Student: The target is a STAS domain-containing protein from an unclassified Pseudonocardia.

Target sequence: MDVKTVVFGAGGPERAAAAVRALLGAGADVECDVGSVVAPDARAVDTLLRLVLHARRCGARLRFVGAPQRLTDLLVACGLDGVAGIEPRPPPDQPKNTEASA

Starting nanobody, numbered sequentially along its chain: QVQLVESGGGLVQAEGSLRLSCLVSGDISGYVVMGWYRQAPGKQREFVARIDDDGDTAYADSVRGRFTISKDNSKKTLYLQMGSLQPEDTAVYYCRLFSDGPYWGQGTQVTVSS

Modelled complex:
Amino acid sequence: MDVKTVVFGAGGPERAAAAVRALLGAGADVECDVGSVVAPDARAVDTLLRLVLHARRCGARLRFVGAPQRLTDLLVACGLDGVAGIEPRPPPDQPKNTEASA
Amino acid sequence: QVQLVESGGGLVQAEGSLRLSCLVSGDISGYVVMGWYRQAPGKQREFVARIDDDGDTAYADSVRGRFTISKDNSKKTLYLQMGSLQPEDTAVYYCRLFSDGPYWGQGTQVTVSS
Repeated sequence: MDVKTVVFGAGGPERAAAAVRALLGAGADVECDVGSVVAPDARAVDTLLRLVLHARRCGARLRFVGAPQRLTDLLVACGLDGVAGIEPRPPPDQPKNTEASA
Repeated sequence: QVQLVESGGGLVQAEGSLRLSCLVSGDISGYVVMGWYRQAPGKQREFVARIDDDGDTAYADSVRGRFTISKDNSKKTLYLQMGSLQPEDTAVYYCRLFSDGPYWGQGTQVTVSS
């Protein structure tokens, strides 16, 4: 039981984020399925970023899987694709180097 | 606004048993994870066990098979049943709750004598 899976679904991002934050704080590694985040706005991006930062503070691992292209594009446009640890659906040939090494 | 009060610690002989309790008071909403941590003298605080709202549990390897975490939601109480205690289990044990933020109890001392 190494990784806890949380699905961002019809219950909205706030409920899923609360569960992820509690699990990360308690030391669980978490995999988030964000396939339902098809129309993200700045608030959704902020929520995801804050979870990444929280995972780092807790020393826990966090992955986002299934990110729709629109979410991936928004993170790239904001310069946040490397920080969020998000796996793009079709990978570009050139990964960004703006994450965690800073 | 949320308070955690541990009890059940004390002095026990090696191979003995203790049951720790953690009473939760205040308003809690949303997804909750609860756990036990311990800190021996001169050592860093370490994870012991956790239980989440889905009923999933996890244990540190050092206590697996000897300790059992459980909760009673109707009594707002988290438990740690500790069996086959050894002197190395001597520590202050802390209850912790994770929800909209982390909360800690003040700790209860467990001393295992040989």

Tutor: All the structures and outcomes we discuss are computed, and none is measured.

Student: What happens with serine in place of the binder's Tyr31?

Tutor: The swap is predicted to weaken binding. Tyr31, in CDR1, rests against Ala19 and Leu23 on a target helix. The serine variant has no reliable pose, so its contacts are unknown, but serine is probably too small to cover that nonpolar patch.

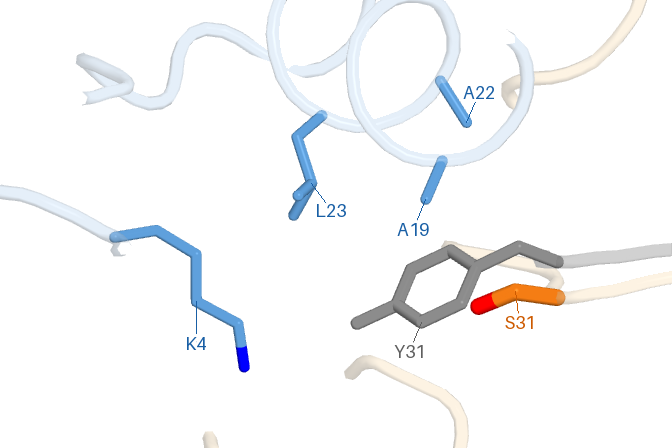
Serine in place of Tyr31, overlaid on the earlier pose near Ala19 and Leu23, with the old side chain gray, the new one orange and target residues blue. The close-ups each come from a single predicted structure, whose polar contacts are dashed; the description keeps to bonds found in a majority of the models.

Student: How about aspartate in place of Tyr31, with histidine in place of Asp52?

Tutor: Predicted affinity is lower, and the model cannot place the binder with confidence. Asp52, in CDR2, forms a salt bridge with Lys4 on a target strand. Histidine gives up that negative charge, while aspartate brings one to the helix patch. Either could be costly.

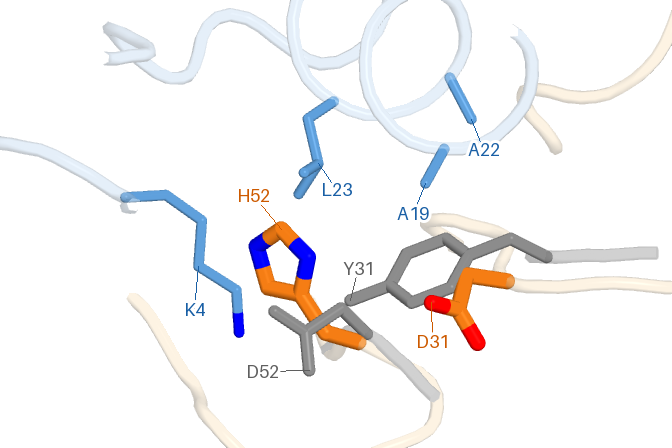
Aspartate at 31 and histidine at 52, overlaid on the earlier pose near target Lys4, Ala19 and Leu23.

Student: And tryptophan in place of Tyr31, with tyrosine in place of Arg50?

Tutor: This pair is expected to reduce affinity. Arg50, in CDR2, lies against the target's Ala26 and Ala28, where the helix gives way to a loop. Both new side chains are bulky and might fit poorly, but no dependable pose emerges, and neither swap can be singled out.

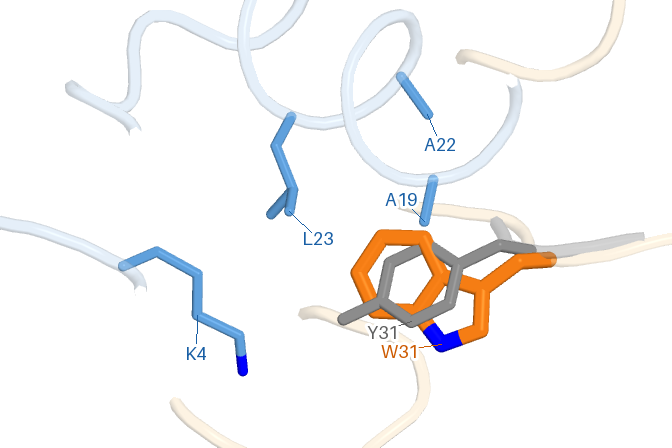
Tryptophan in place of Tyr31, overlaid on the earlier pose near target Ala19, Ala22 and Leu23.

Student: What does leucine in place of Asp56 do?

Tutor: It is predicted to weaken binding, so the starting design stays. Asp56 is another CDR2 residue with a salt bridge to the target's Lys4. The variant's pose is uncertain, but leucine presumably loses the charge pairing without offering enough in return.

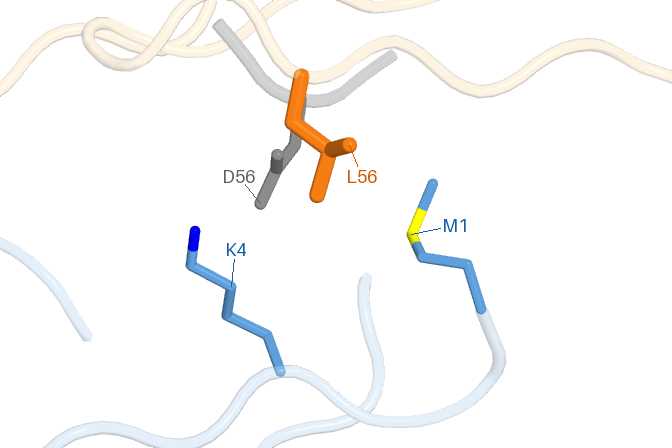
Leucine in place of Asp56, overlaid on the earlier pose near target Met1 and Lys4.

Student: And tryptophan in place of Asp56?

Tutor: Predicted affinity is far higher, and this becomes the best design so far. The salt bridge gives way to packing against the target's Asp2, Val3, Lys4, Leu23 and Ala28. The binder also shifts, bringing its Ala58 against the target's Asp2 and its framework Arg64 into a salt bridge with that same residue. Since leucine brings no gain, being nonpolar seems insufficient. The broad ring probably matters because it spans the start of the target chain, the helix and the following loop.

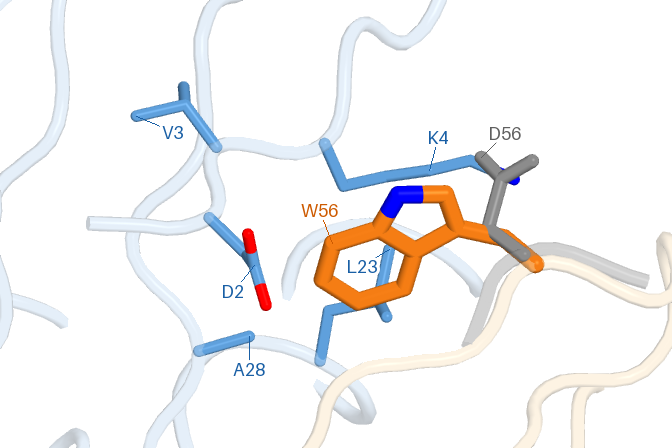
Tryptophan in place of Asp56, with the old binder overlaid on the new pose, beside target Asp2, Val3, Lys4, Leu23 and Ala28.

Student: Keeping Trp56, what about glutamine in place of Arg96 and tyrosine in place of Phe98?

Tutor: These CDR3 swaps are expected to enhance affinity, and both join the best design so far. Arg96 only grazes the target's Gly25 and Ala26, and glutamine grazes just Ala26. Tyr98 covers Ala22, Gly25 and Ala26 as phenylalanine does, and such small residues leave room for a flat ring. Elsewhere, the binder's Tyr59 gains a backbone hydrogen bond to the target's Asp2. The local contacts change too little to explain the gain or to credit either swap.

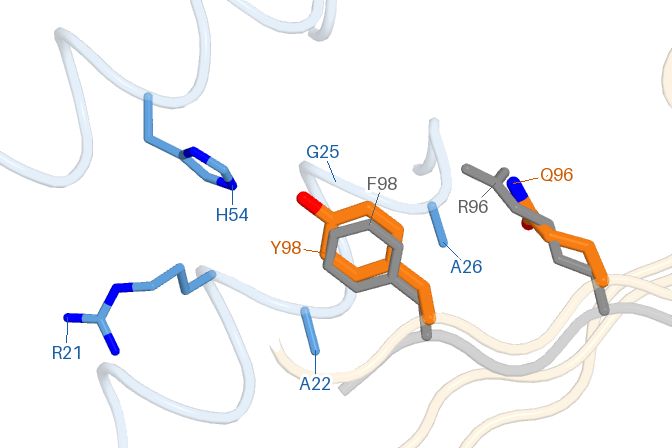
Glutamine at 96 and tyrosine at 98, near target Ala22, Gly25 and Ala26.

Student: From there, what about leucine in place of Tyr59 and asparagine in place of Tyr98?

Tutor: Together they are predicted to weaken binding greatly, and no trustworthy pose remains. Asparagine is small and polar, so it may leave the helix surface under Tyr98 uncovered. Leucine could in principle keep the backbone bond that Tyr59, in CDR2, makes to the target's Asp2, but its own effect is unknown.

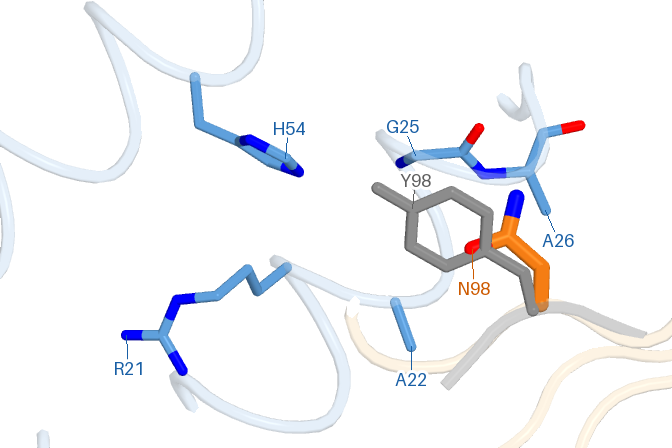
Asparagine in place of Tyr98, overlaid on the earlier pose near target Ala22, Gly25 and Ala26.

Student: How does lysine in place of Ala58 fare?

Tutor: Predicted affinity is lower than for the best design so far. Ala58, in CDR2, sits against the target's Asp2, whereas lysine only brushes Met1 and Asp2 and forms no salt bridge. The binder also loses Tyr31's contact with Ala22, Trp56's with Val3 and Tyr59's hydrogen bond to Asp2. The long side chain seems to unsettle a close fit, despite its complementary charge.

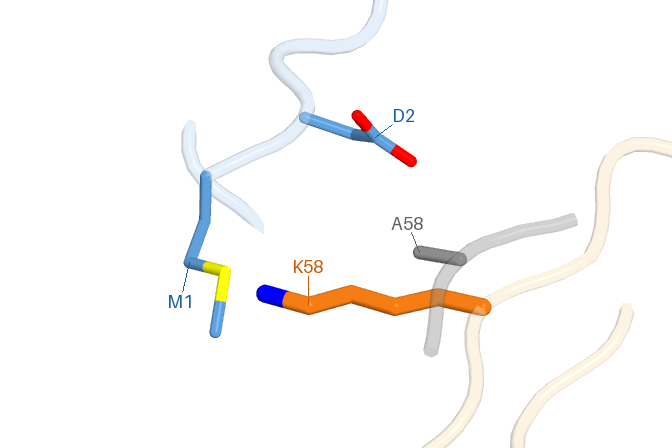
Lysine in place of Ala58, beside target Met1 and Asp2.

Student: What about valine in place of Tyr98?

Tutor: That swap alone is expected to reduce affinity sharply, and it leaves the binder's position unresolved. Valine is nonpolar but short and branched, so it probably cannot lie across the target's Ala22, Gly25 and Ala26 as a ring does.

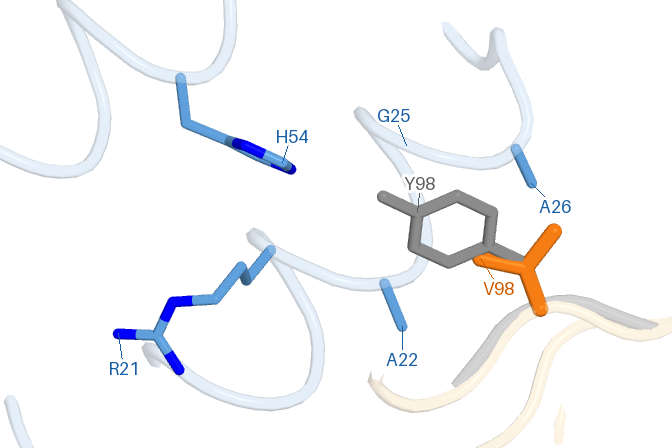
Valine in place of Tyr98, overlaid on the earlier pose near target Ala22, Gly25 and Ala26.

Student: And glutamine in place of Tyr31, with glycine in place of Ser99?

Tutor: Predicted affinity is much lower, with no convincing pose. In the best design so far, Tyr31 lies on the target's Ala19 and Ala22, while Ser99 in CDR3 just skims Ala22. Glutamine removes the ring and glycine may loosen the loop, though their effects cannot be separated.

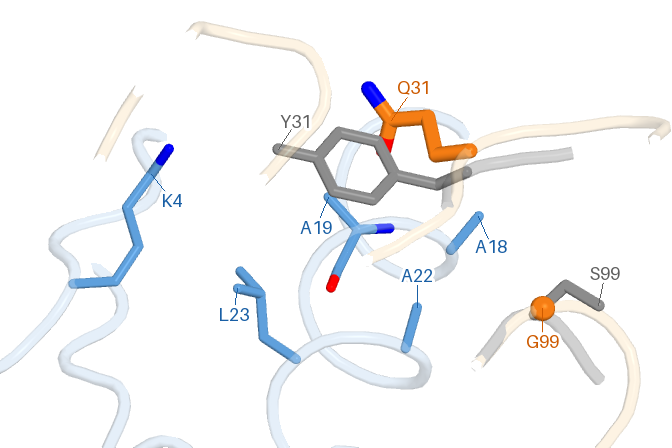
Glutamine at 31 and glycine at 99, overlaid on the earlier pose near target Ala19 and Ala22.

Student: What comes of leucine in place of Tyr31 and glycine in place of Ala58?

Tutor: A large drop in affinity is predicted, and the binder cannot be placed reliably. Leucine keeps nonpolar character by the target's Ala19 and Ala22 but lacks a flat face. Glycine removes the methyl group that meets the target's Asp2. Both could cost packing.

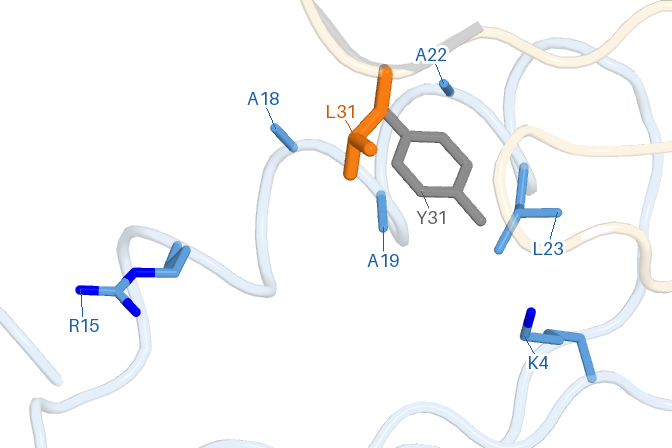
Leucine in place of Tyr31, overlaid on the earlier pose near target Ala19 and Ala22.

Student: What about phenylalanine in place of Arg50?

Tutor: It is predicted to weaken binding severely. In the best design so far, Arg50 donates a hydrogen bond to the backbone of the target's Ala26 and lies against Gly27 and Ala28. The variant has no credible pose, but phenylalanine's side chain cannot make that bond. Exposed backbone oxygens at a helix end likely favor a positively charged donor.

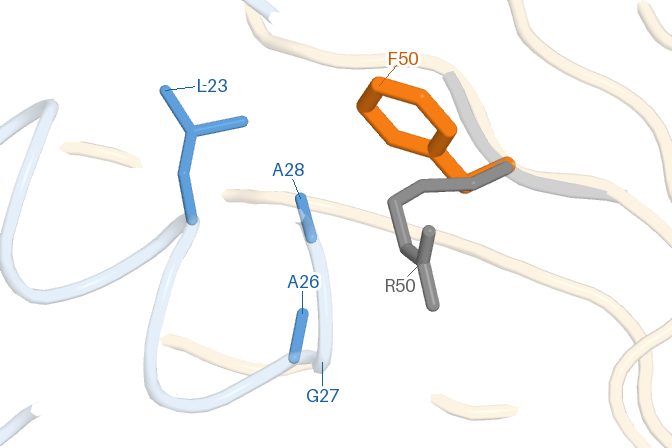
Phenylalanine in place of Arg50, overlaid on the earlier pose near target Ala26, Gly27 and Ala28.

Student: And arginine in place of Tyr31?

Tutor: Expected affinity falls steeply, and the pose becomes uncertain. Arginine is large, but it is also flexible and charged, and the target's Ala19 and Ala22 offer no partner for that charge. Size alone does not seem to replace tyrosine.

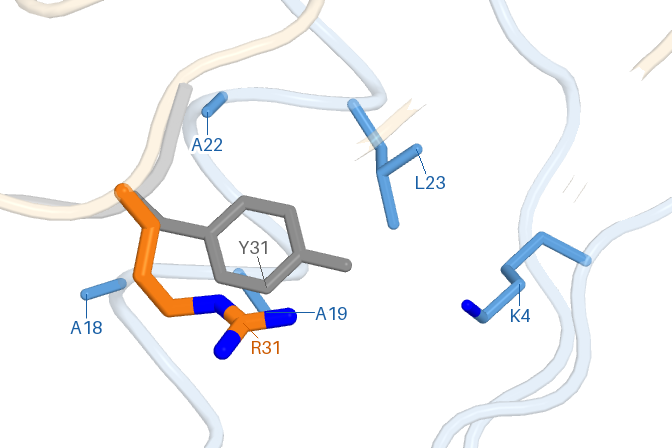
Arginine in place of Tyr31, overlaid on the earlier pose near target Ala19 and Ala22.

Student: How about leucine in place of Tyr98, with tyrosine in place of Ser99?

Tutor: Predicted affinity is far lower, with no settled pose. The ring over the target's Ala22, Gly25 and Ala26 is gone, and a new ring next door does not compensate. That fits the valine result, although Tyr99 might also crowd the helix.

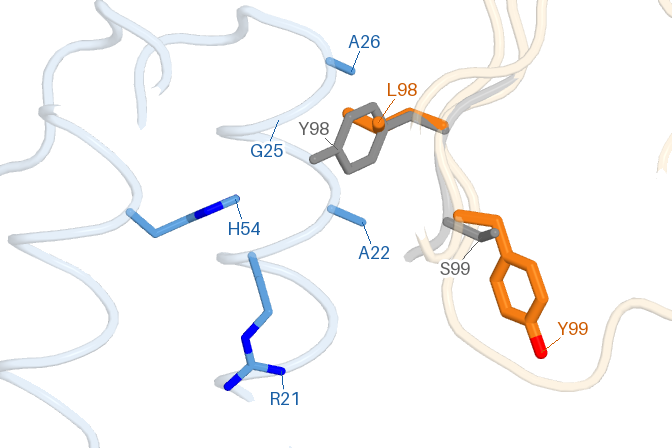
Leucine at 98 and tyrosine at 99, overlaid on the earlier pose near target Ala22, Gly25 and Ala26.

Student: What does aspartate in place of Tyr31 do by itself?

Tutor: It is expected to reduce affinity greatly, even with the binder's Asp52 intact. The model finds no firm pose. A short, charged side chain probably covers little of the target's Ala19 and Ala22, and would be costly to shield from water there.

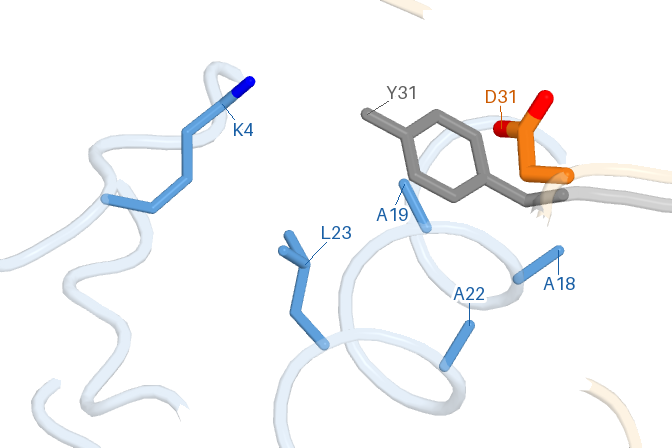
Aspartate in place of Tyr31, overlaid on the earlier pose near target Ala19 and Ala22.

Student: And glutamate in place of Tyr31?

Tutor: Binding is again predicted to be much weaker, without a reliable pose. Glutamate reaches farther than aspartate but still presents a charge to the target's two alanines. Taken with arginine, this suggests that neither sign of charge suits the patch.

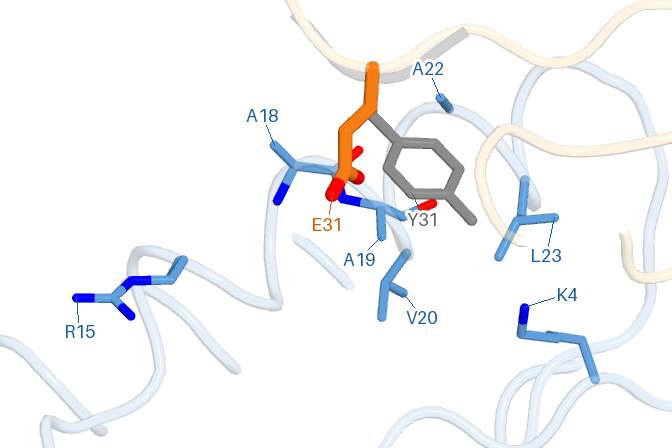
Glutamate in place of Tyr31, overlaid on the earlier pose near target Ala19 and Ala22.

Student: What about methionine in place of Val33 and valine in place of Asp52?

Tutor: The pair is predicted to weaken binding drastically, leaving the pose in doubt. Val33, in CDR1, nestles against the target's Ala22, Leu23 and Ala26, where methionine may be too long. Asp52 pairs with the target's Lys4 and touches Leu23, and valine cannot keep the salt bridge. Either swap could be responsible.

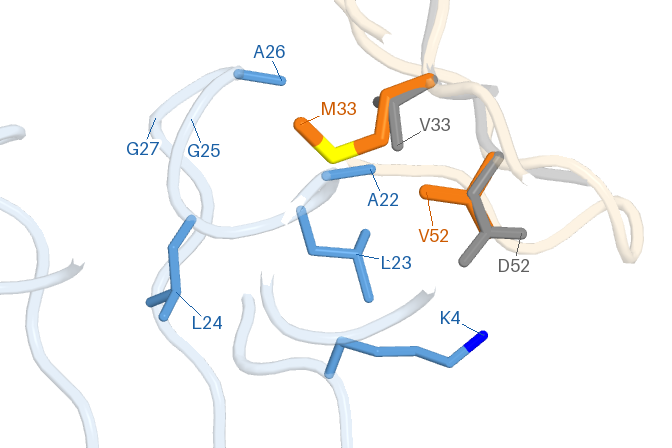
Methionine at 33 and valine at 52, overlaid on the earlier pose near target Lys4, Ala22, Leu23 and Ala26.

Student: And methionine in place of Asp52, with aspartate in place of Trp56?

Tutor: Predicted affinity is much lower, and no pose is dependable. Methionine cannot form Asp52's salt bridge with the target's Lys4. Aspartate at 56 might pair with that lysine as it does at the start, but it gives up tryptophan's wide contact with Asp2, Val3, Lys4, Leu23 and Ala28, probably a heavy loss.

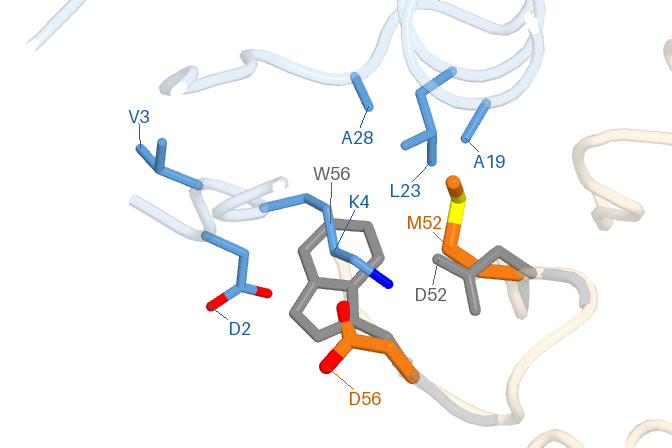
Methionine at 52 and aspartate at 56, overlaid on the earlier pose near target Asp2, Val3, Lys4, Leu23 and Ala28.

Student: Which design comes out best overall?

Tutor: The one carrying Trp56, Gln96 and Tyr98. Its predicted affinity is far higher than the starting design's, though the modelled interface is only moderately confident.

Final sequence: QVQLVESGGGLVQAEGSLRLSCLVSGDISGYVVMGWYRQAPGKQREFVARIDDDGWTAYADSVRGRFTISKDNSKKTLYLQMGSLQPEDTAVYYCQLYSDGPYWGQGTQVTVSS

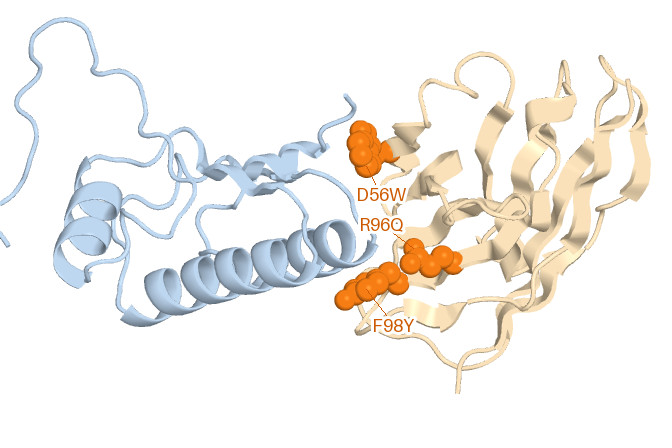
The whole final complex, with the target pale blue, the binder pale orange and the side chains that differ from the start as orange spheres.

Student: So what does this target want from a binder?

Tutor: The predictions favor covering its alanine-rich helix with aromatic rings, tyrosine at binder position 31 and tyrosine or phenylalanine at 98, with compact Val33 alongside. They most clearly favor tryptophan at 56, linking the target's first few residues to Leu23 and Ala28.

Polar contacts surround that packing. The binder's Arg50 and framework Tyr37 hydrogen-bond to the backbone of the target's Ala26, and its Asp52 and Asp54 pair with Lys4. Its Arg64 and Tyr59 hold the target's Asp2, with small Ala58 close by. Among these, only positions 50 and 58 are changed alone, so the case for the others is less direct.

The predictions argue against small or charged residues at 31, losing the ring at 98, phenylalanine at 50, leucine at 56 and lysine at 58. Variants that replace Asp52 also fare worse, though always with a second swap.